Mutations at the interface between a nanobody and holo-[acyl-carrier-protein] synthase

The target, a bacterial holo-[acyl-carrier-protein] synthase, had the sequence: MMKQLGVDIVAVARIRTLGERYGERFLNRVYSASELSTCDRPDRWQCLAGRWAAKEAVIKLLPSRDLPTLREVEIAPGPEGAPIAVIRGTPWFNCSLSISHERDYAVAVAMVIQGEYGSMYESGDS

The starting nanobody had the sequence: QVQLQESGGGLVQAGGSLRLSCAASGNRFSLYVMGWYRQAPGKEREFVAAIIGDTRTYYADSVKGRFTISRDNAKNTVYLQMNSLKPEDTAVYYCASAPPIYWGQGTQVTVSS

The predicted pose of the binder on its target:
Amino acid sequence: MMKQLGVDIVAVARIRTLGERYGERFLNRVYSASELSTCDRPDRWQCLAGRWAAKEAVIKLLPSRDLPTLREVEIAPGPEGAPIAVIRGTPWFNCSLSISHERDYAVAVAMVIQGEYGSMYESGDS
Amino acid sequence: QVQLQESGGGLVQAGGSLRLSCAASGNRFSLYVMGWYRQAPGKEREFVAAIIGDTRTYYADSVKGRFTISRDNAKNTVYLQMNSLKPEDTAVYYCASAPPIYWGQGTQVTVSS
Repeated sequence: MMKQLGVDIVAVARIRTLGERYGERFLNRVYSASELSTCDRPDRWQCLAGRWAAKEAVIKLLPSRDLPTLREVEIAPGPEGAPIAVIRGTPWFNCSLSISHERDYAVAVAMVIQGEYGSMYESGDS
Repeated sequence: QVQLQESGGGLVQAGGSLRLSCAASGNRFSLYVMGWYRQAPGKEREFVAAIIGDTRTYYADSVKGRFTISRDNAKNTVYLQMNSLKPEDTAVYYCASAPPIYWGQGTQVTVSS
């Protein structure tokens, strides 16, 4: 089975500058209300940059003919804070996503572990 | 390891309602993302609904306004309330949990016209 990876890195200053310059019109074009609420905390711009990087990493895994916009890829907080990709309202359970950031940069990695429902019925799966 | 058991399926007339249940084994149920998928004969399994945490819910467009997902962490159970059922809702409904993804055995829902 082929595994696919997507990686993206985002400068926190880029997101801060765009957010501070263009305000809610910019933020609402990229982030859901839920994402903005999740990132309403002291490290807001790192949080938003991480989600931007995650959206881009997820999009790199998708077929090039019908790509979602950044807003259409929501990064929801999952169990214990683990991010979950939600594409056009559908959670993508087979996409493993990890986000890391520090003061200046955020990085995200997205990986497809299993590609098809058929693998769910292999021996040892029931 | 998580084991999932669906119940509540059956035959119902169009316009009717059914409530599916999915009991999960094991500890830390509240930490899992829970969802429902369905598969009609000759079609691929498709997303129906999911709940992340206690209140964050997601629905396929075809079921929005008719189906409601909920969970009861004390009983380690997720529910799918299906109202205003249509013949096109006929399928085997599968409960799923993540991470990692685990599937239940499925329960048949048949909606007759």

The site comprised a hydrophobic patch around target Pro79, Ile84, Pro91 and Phe93, with Ser34, Glu74 and Glu80 as polar neighbours. Target Phe93 met nanobody Val33 in CDR1, Tyr37 in the framework, and Ala98 and Ile101 in CDR3. Nanobody Arg28 formed a salt bridge with target Glu80, and Arg56 a hydrogen bond with target Ser34.

All structures and binding outcomes were computed, and none was measured. Each variant was made from, and compared with, the template, meaning the leading design at the time. Mutations always refer to the nanobody, numbered sequentially rather than by an antibody scheme.

The variant p.Pro99Leu/p.Ile101Leu appeared to improve predicted binding and became the template. In CDR3, Pro99 had only grazed target Pro79, whereas Leu99 rested on Pro79 and Ile84. Leu101 kept the contact with target Phe93, added Asn94, Ile113 and Gly115, and formed a backbone hydrogen bond with Glu116. Broader packing may have helped, but the nanobody also moved, and neither mutation could be credited alone.

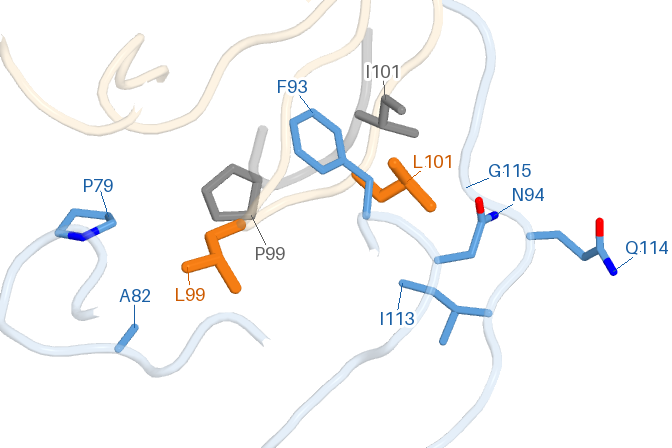
The p.Pro99Leu/p.Ile101Leu variant near target Pro79, Phe93 and Ile113, with old side chains gray, new ones orange and target residues blue. Only one of the repeated predictions is pictured each time, with dashes for its possible hydrogen bonds; the text goes by what most predictions agree on, which may be fewer bonds.

The mutation p.Leu101Val was expected to weaken the complex greatly and was discarded. Valine barely reached target Phe93 and Asn94 and lost Ile113 and Gly115. As the nanobody shifted, residues 101 and 103 also lost their backbone hydrogen bonds to target Glu116. A side chain one carbon shorter was probably too small to anchor this end of CDR3.

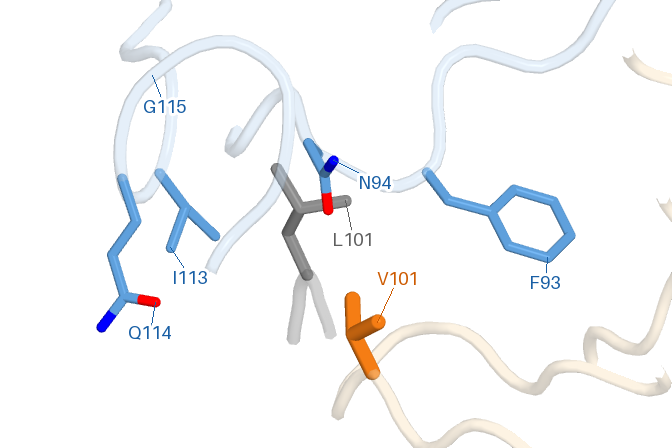
Position 101 in p.Leu101Val, with target Phe93, Asn94 and Ile113.

Per the model, p.Leu99Val/p.Leu101Pro probably impaired recognition severely, and it was rejected. No reliable complex emerged, so the new contacts were unknown. Valine shortened the side chain that had reached target Pro79 and Ile84, while proline removed both the leucine beside Phe93 and a backbone amide hydrogen. Either change could have been responsible.

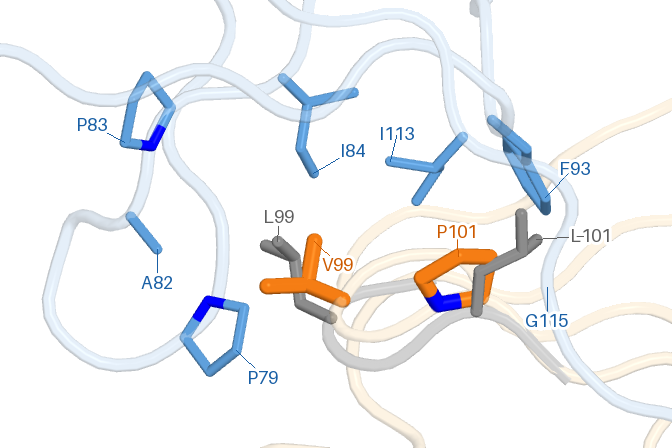
The p.Leu99Val/p.Leu101Pro variant laid onto the template's pose, near target Pro79, Ile84 and Phe93.

The pair p.Tyr32Asn/p.Arg56Leu appeared to impair modelled binding and was not kept. In CDR1, Asn32 retained the tyrosine's contact with target Pro79 but lost Gly78. In CDR2, Leu56 still touched target Pro77 but could not reproduce the arginine's hydrogen bond to Ser34 or its salt bridge with Glu74 in this template. These polar losses were a plausible cause, although the nanobody also shifted and Leu101 lost its backbone bond to target Glu116.

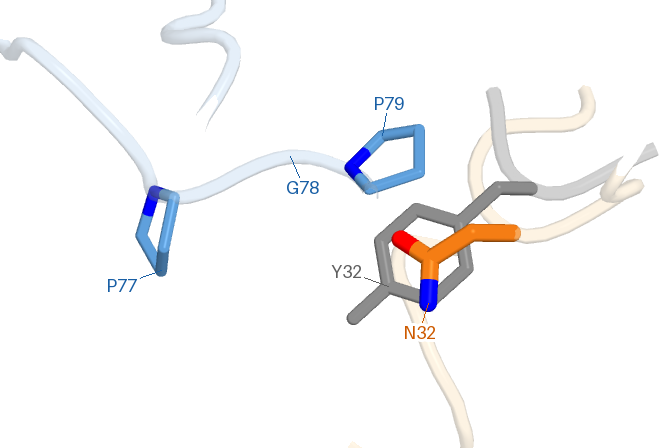
The p.Tyr32Asn mutation beside target Pro77, Gly78 and Pro79.

The substitution p.Leu101Lys was expected to weaken the complex markedly, and the template stood. Lysine gave up the leucine's packing and only brushed target Glu116. In the altered pose, nanobody Tyr37, Ala50 and Ala96 all lost target Phe93, which new CDR2 hydrogen bonds to Thr38 and Glu74 did not offset. A charged group seemed poorly suited to this largely nonpolar spot.

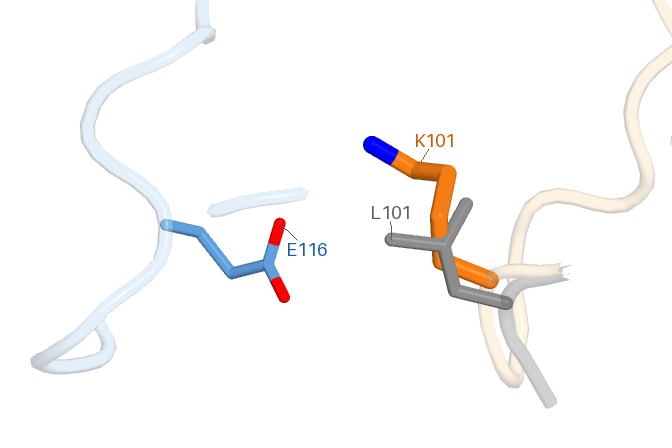
The p.Leu101Lys mutation near target Glu116, with the old nanobody laid onto the new pose.

Per the model, p.Gly35Asp/p.Leu101Pro probably caused a large loss of recognition, and it was dropped. The complex could not be placed with confidence. Gly35, in CDR1, had lain at the edge of target Phe93, where a carboxylate might be unwelcome, but the simultaneous loss of Leu101 could have sufficed.

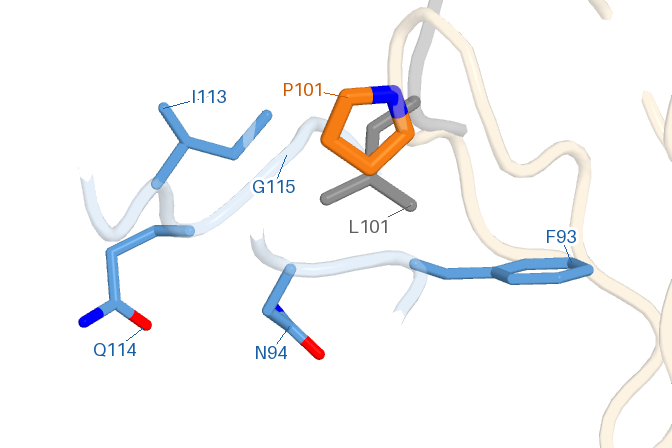
The p.Leu101Pro mutation laid onto the template's pose, beside target Phe93, Asn94 and Ile113.

The variant p.Ile52Phe/p.Leu101Ala appeared to impair predicted binding severely and was set aside. Its docking was also uncertain. A phenyl ring may have crowded target Ile84, on which Ile52 of CDR2 had rested, while alanine removed even more of side chain 101 than valine had.

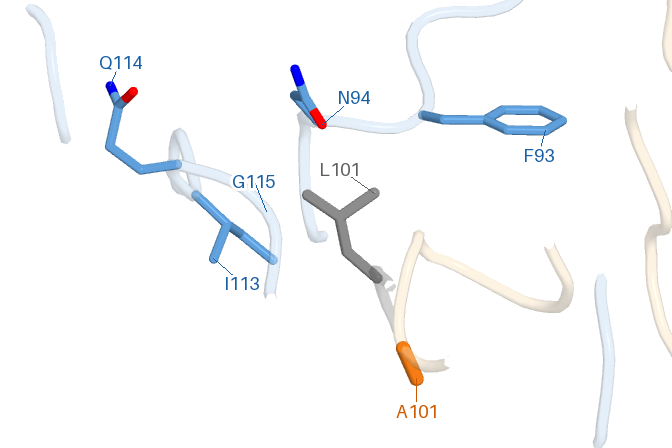
The p.Leu101Ala mutation with target Phe93, Asn94 and Ile113.

The combination p.Ser97Arg/p.Leu101Ile was expected to leave the complex about as strong, so the template remained. Arg97 in CDR3, like serine, hardly touched target Phe93. Ile101 kept only Phe93, but in a shifted pose Leu99 traded target Pro79 for Cys95 and a backbone hydrogen bond with Phe93. This rearrangement may have compensated, with isoleucine supplying the nonpolar bulk that valine lacked.

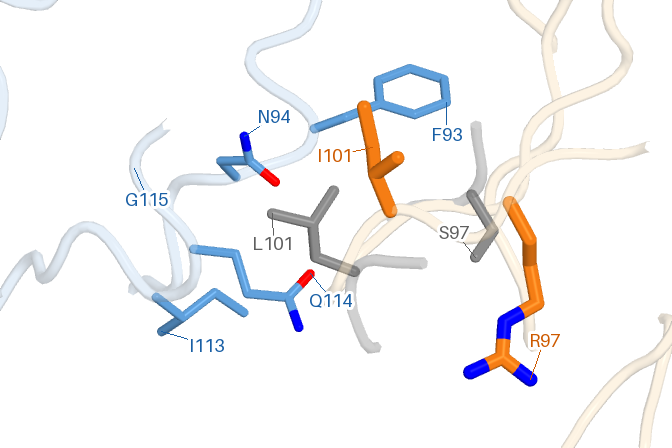
The p.Ser97Arg/p.Leu101Ile variant near target Phe93, Asn94 and Ile113.

Per the model, p.Val33Ile/p.Ala98Gly probably enhanced recognition, and it became the template. The larger Ile33 in CDR1 retained target Ile84 and Phe93, while Gly98 largely gave up the alanine's contact with Phe93. The nanobody resettled, bringing its Phe29, Tyr32 and Ile52 against target Pro79, Ile84 and Pro91, respectively, as Leu101 left Ile113 and Gly115. Redistributing bulk around Phe93 may have improved the fit, although the mutations were not tested separately.

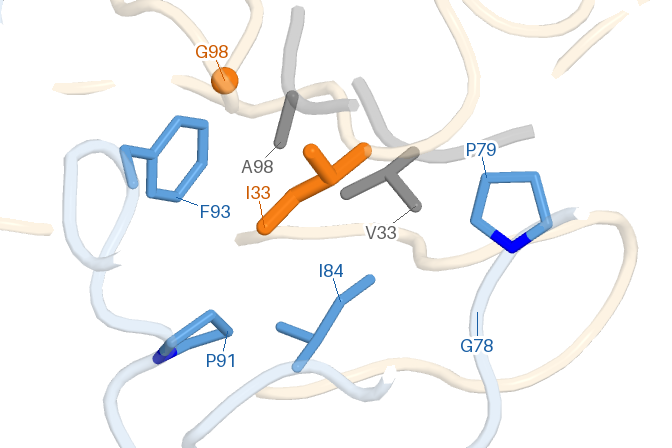
The p.Val33Ile/p.Ala98Gly variant with target Ile84, Pro91 and Phe93.

The pair p.Gly35Phe/p.Ala96Tyr appeared to reduce modelled binding sharply and was discarded. No dependable arrangement was obtained. Both original residues were small and lay near target Phe93, with Ala96 of CDR3 directly against it, so the aromatic replacements probably took up room that the target's ring needed.

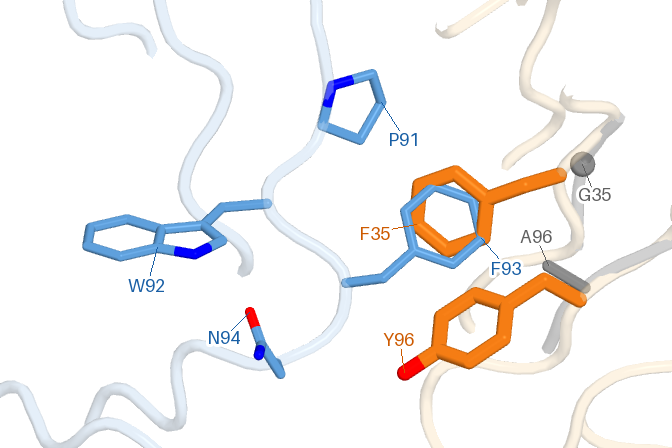
The p.Gly35Phe/p.Ala96Tyr variant laid onto the template's pose, near target Pro91, Trp92 and Phe93.

The CDR1 variant p.Phe29Leu/p.Tyr32Phe was expected to leave the complex essentially unchanged and was not adopted. Leu29 kept target Pro79 but lost Glu80, and Phe32 met target Gly78, Pro79 and Ile84 just as tyrosine had. Neither the ring at 29 nor the hydroxyl at 32 seemed necessary.

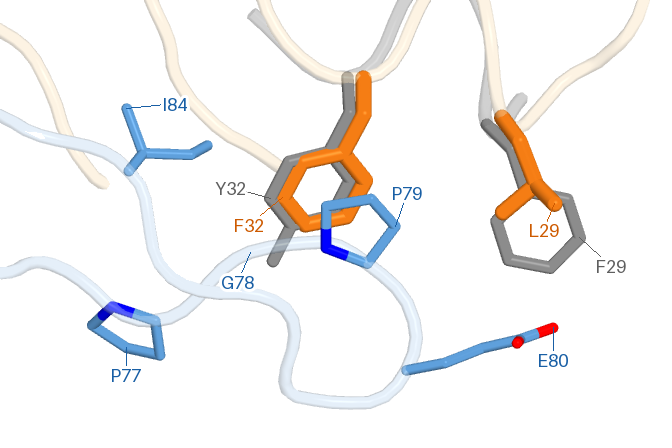
The p.Phe29Leu/p.Tyr32Phe variant beside target Gly78, Pro79, Glu80 and Ile84.

Per the model, the reversion p.Leu99Pro probably enhanced recognition, and it became the template. In the preceding template, Leu99 had touched target Ile84, Asn94 and Cys95 and made a backbone hydrogen bond with Phe93. Proline gave up Ile84 and that bond to lie along Asn94, Cys95 and Ser96, while Leu101 gained a backbone hydrogen bond to target Asn94. Its rigid ring may have held CDR3 in a shape suited to the new surroundings.

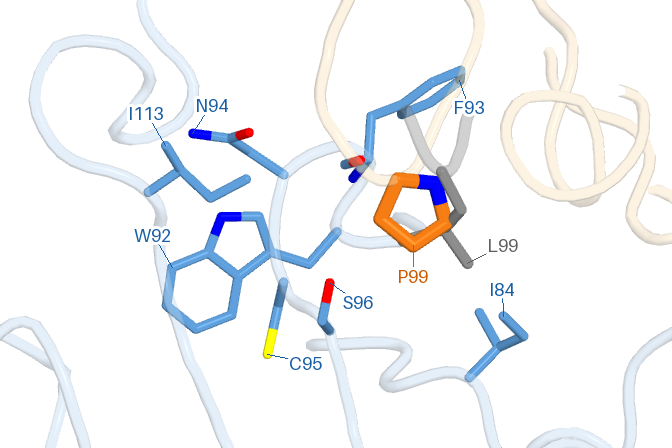
The p.Leu99Pro mutation with target Ile84, Asn94, Cys95 and Ser96.

The mutation p.Tyr32Thr appeared to have little effect on predicted binding and was not retained. Threonine kept target Pro79, exchanged Ala82 for Ile84 and lost the hydrogen bond that tyrosine now made to Glu80. This tolerance suggested that Arg56 had mattered more in p.Tyr32Asn/p.Arg56Leu, although both the template and the replacement differed.

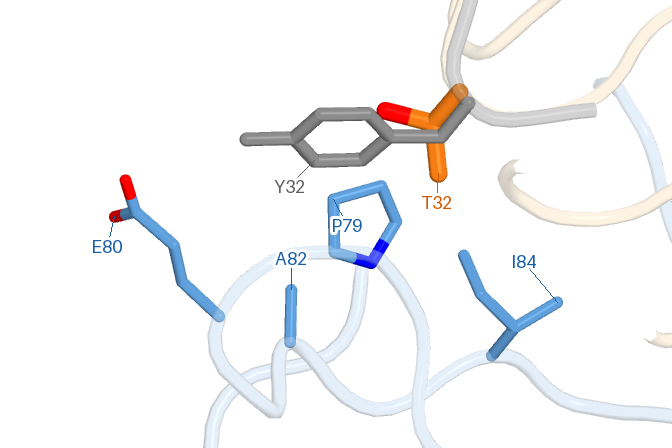
The p.Tyr32Thr mutation among target Pro79, Glu80, Ala82 and Ile84.

The variant p.Ser97Arg/p.Pro100Thr was expected to weaken the complex substantially and was rejected. Residue 97 stayed marginal to target Phe93, while Thr100 lost the proline's contact with Ile113. Nanobody Pro99 also left target Cys95, and Tyr32 left Pro79 and Ala82. Because Arg97 had been tolerated in another setting, losing the shape imposed by Pro100 was the likelier, though unproven, explanation.

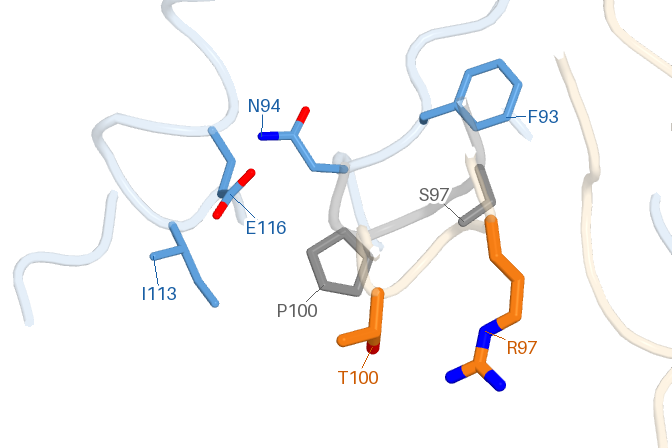
The p.Ser97Arg/p.Pro100Thr variant near target Phe93, Asn94 and Ile113.

Per the model, p.Tyr58Gln/p.Pro99Met probably impaired recognition greatly, and it was dropped. The prediction gave no trustworthy complex. Glutamine removed a CDR2 ring that had covered target Val86 and Pro91, and flexible methionine replaced the proline lying along Asn94 to Ser96. Their contributions could not be separated.

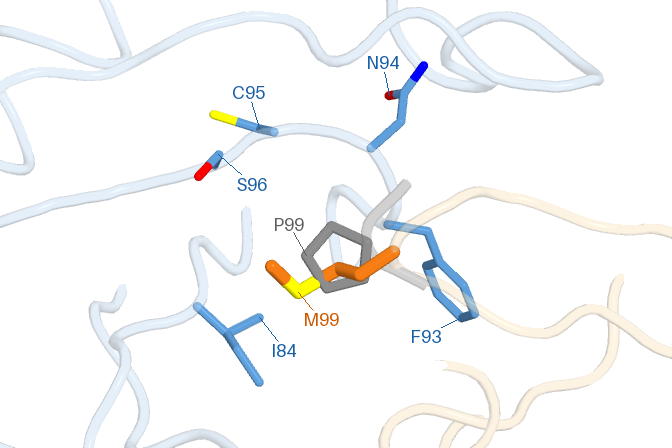
The p.Pro99Met mutation with target Asn94, Cys95 and Ser96.

The pair p.Ile33Leu/p.Met34Phe appeared to leave modelled binding much the same, and the template was kept. Leu33 reproduced the isoleucine's contacts with target Ile84, Pro91 and Phe93, while residue 34 of CDR1 remained at the fringe of Phe93. Position 33 thus seemed to accept either branching pattern at this size.

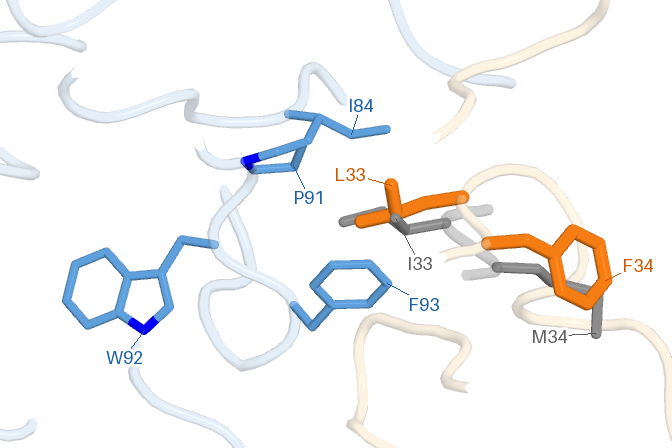
The p.Ile33Leu/p.Met34Phe variant near target Ile84, Pro91 and Phe93.

The combination p.Ile52Met/p.Ser97Tyr was expected to weaken the complex severely and was discarded. Met52 kept target Ile84 but lost Pro91, and Tyr97, like serine, scarcely reached Phe93. Nanobody Ile33 also exchanged target Pro91 for Pro79, and Tyr32 lost Pro79 and Ala82. Poorer coverage of Pro91 may have contributed, but the contacts did not fully explain so large a loss.

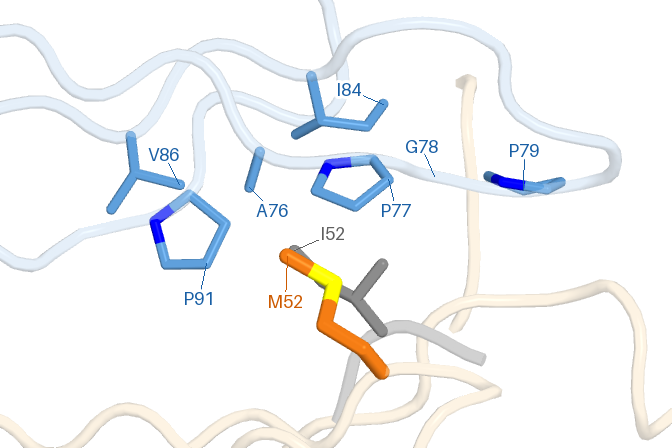
The p.Ile52Met mutation with target Ile84, Val86 and Pro91.

The best design overall was the template produced by p.Leu99Pro, which differed from the start by p.Val33Ile/p.Ala98Gly/p.Ile101Leu. It was predicted to bind far better than the starting nanobody, with a confidently modelled interface.

Its sequence was: QVQLQESGGGLVQAGGSLRLSCAASGNRFSLYIMGWYRQAPGKEREFVAAIIGDTRTYYADSVKGRFTISRDNAKNTVYLQMNSLKPEDTAVYYCASGPPLYWGQGTQVTVSS

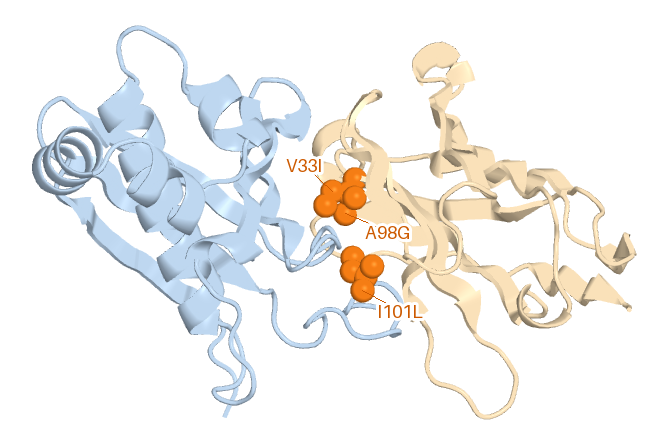
The final complex, with the target pale blue, the nanobody pale orange and side chains differing from the start as orange spheres.

Overall, the predictions favoured a close, nonpolar fit around target Phe93, Pro91 and Ile84. Nanobody Tyr37, Ala50, Ala96 and Leu101 surrounded Phe93, while Phe47, Ile52 and Tyr58 covered Pro91. Isoleucine or leucine at 33 spanned the patch, in designs that also carried Gly98. Position 101 favoured a hydrophobic side chain of leucine's size, and prolines at 99 and 100 suited the target's Asn94 to Ser96 stretch and Ile113. At the rim, nanobody Arg28 and Arg56 provided polar links to target Glu80 and Ser34, whereas position 32 accepted phenylalanine or threonine.

The predictions argued most directly against valine or lysine at 101. On the weaker evidence of paired mutations, they also disfavoured proline or alanine there, larger residues at 35 and 96, and replacement of Ile52, Arg56, Tyr58 or Pro100.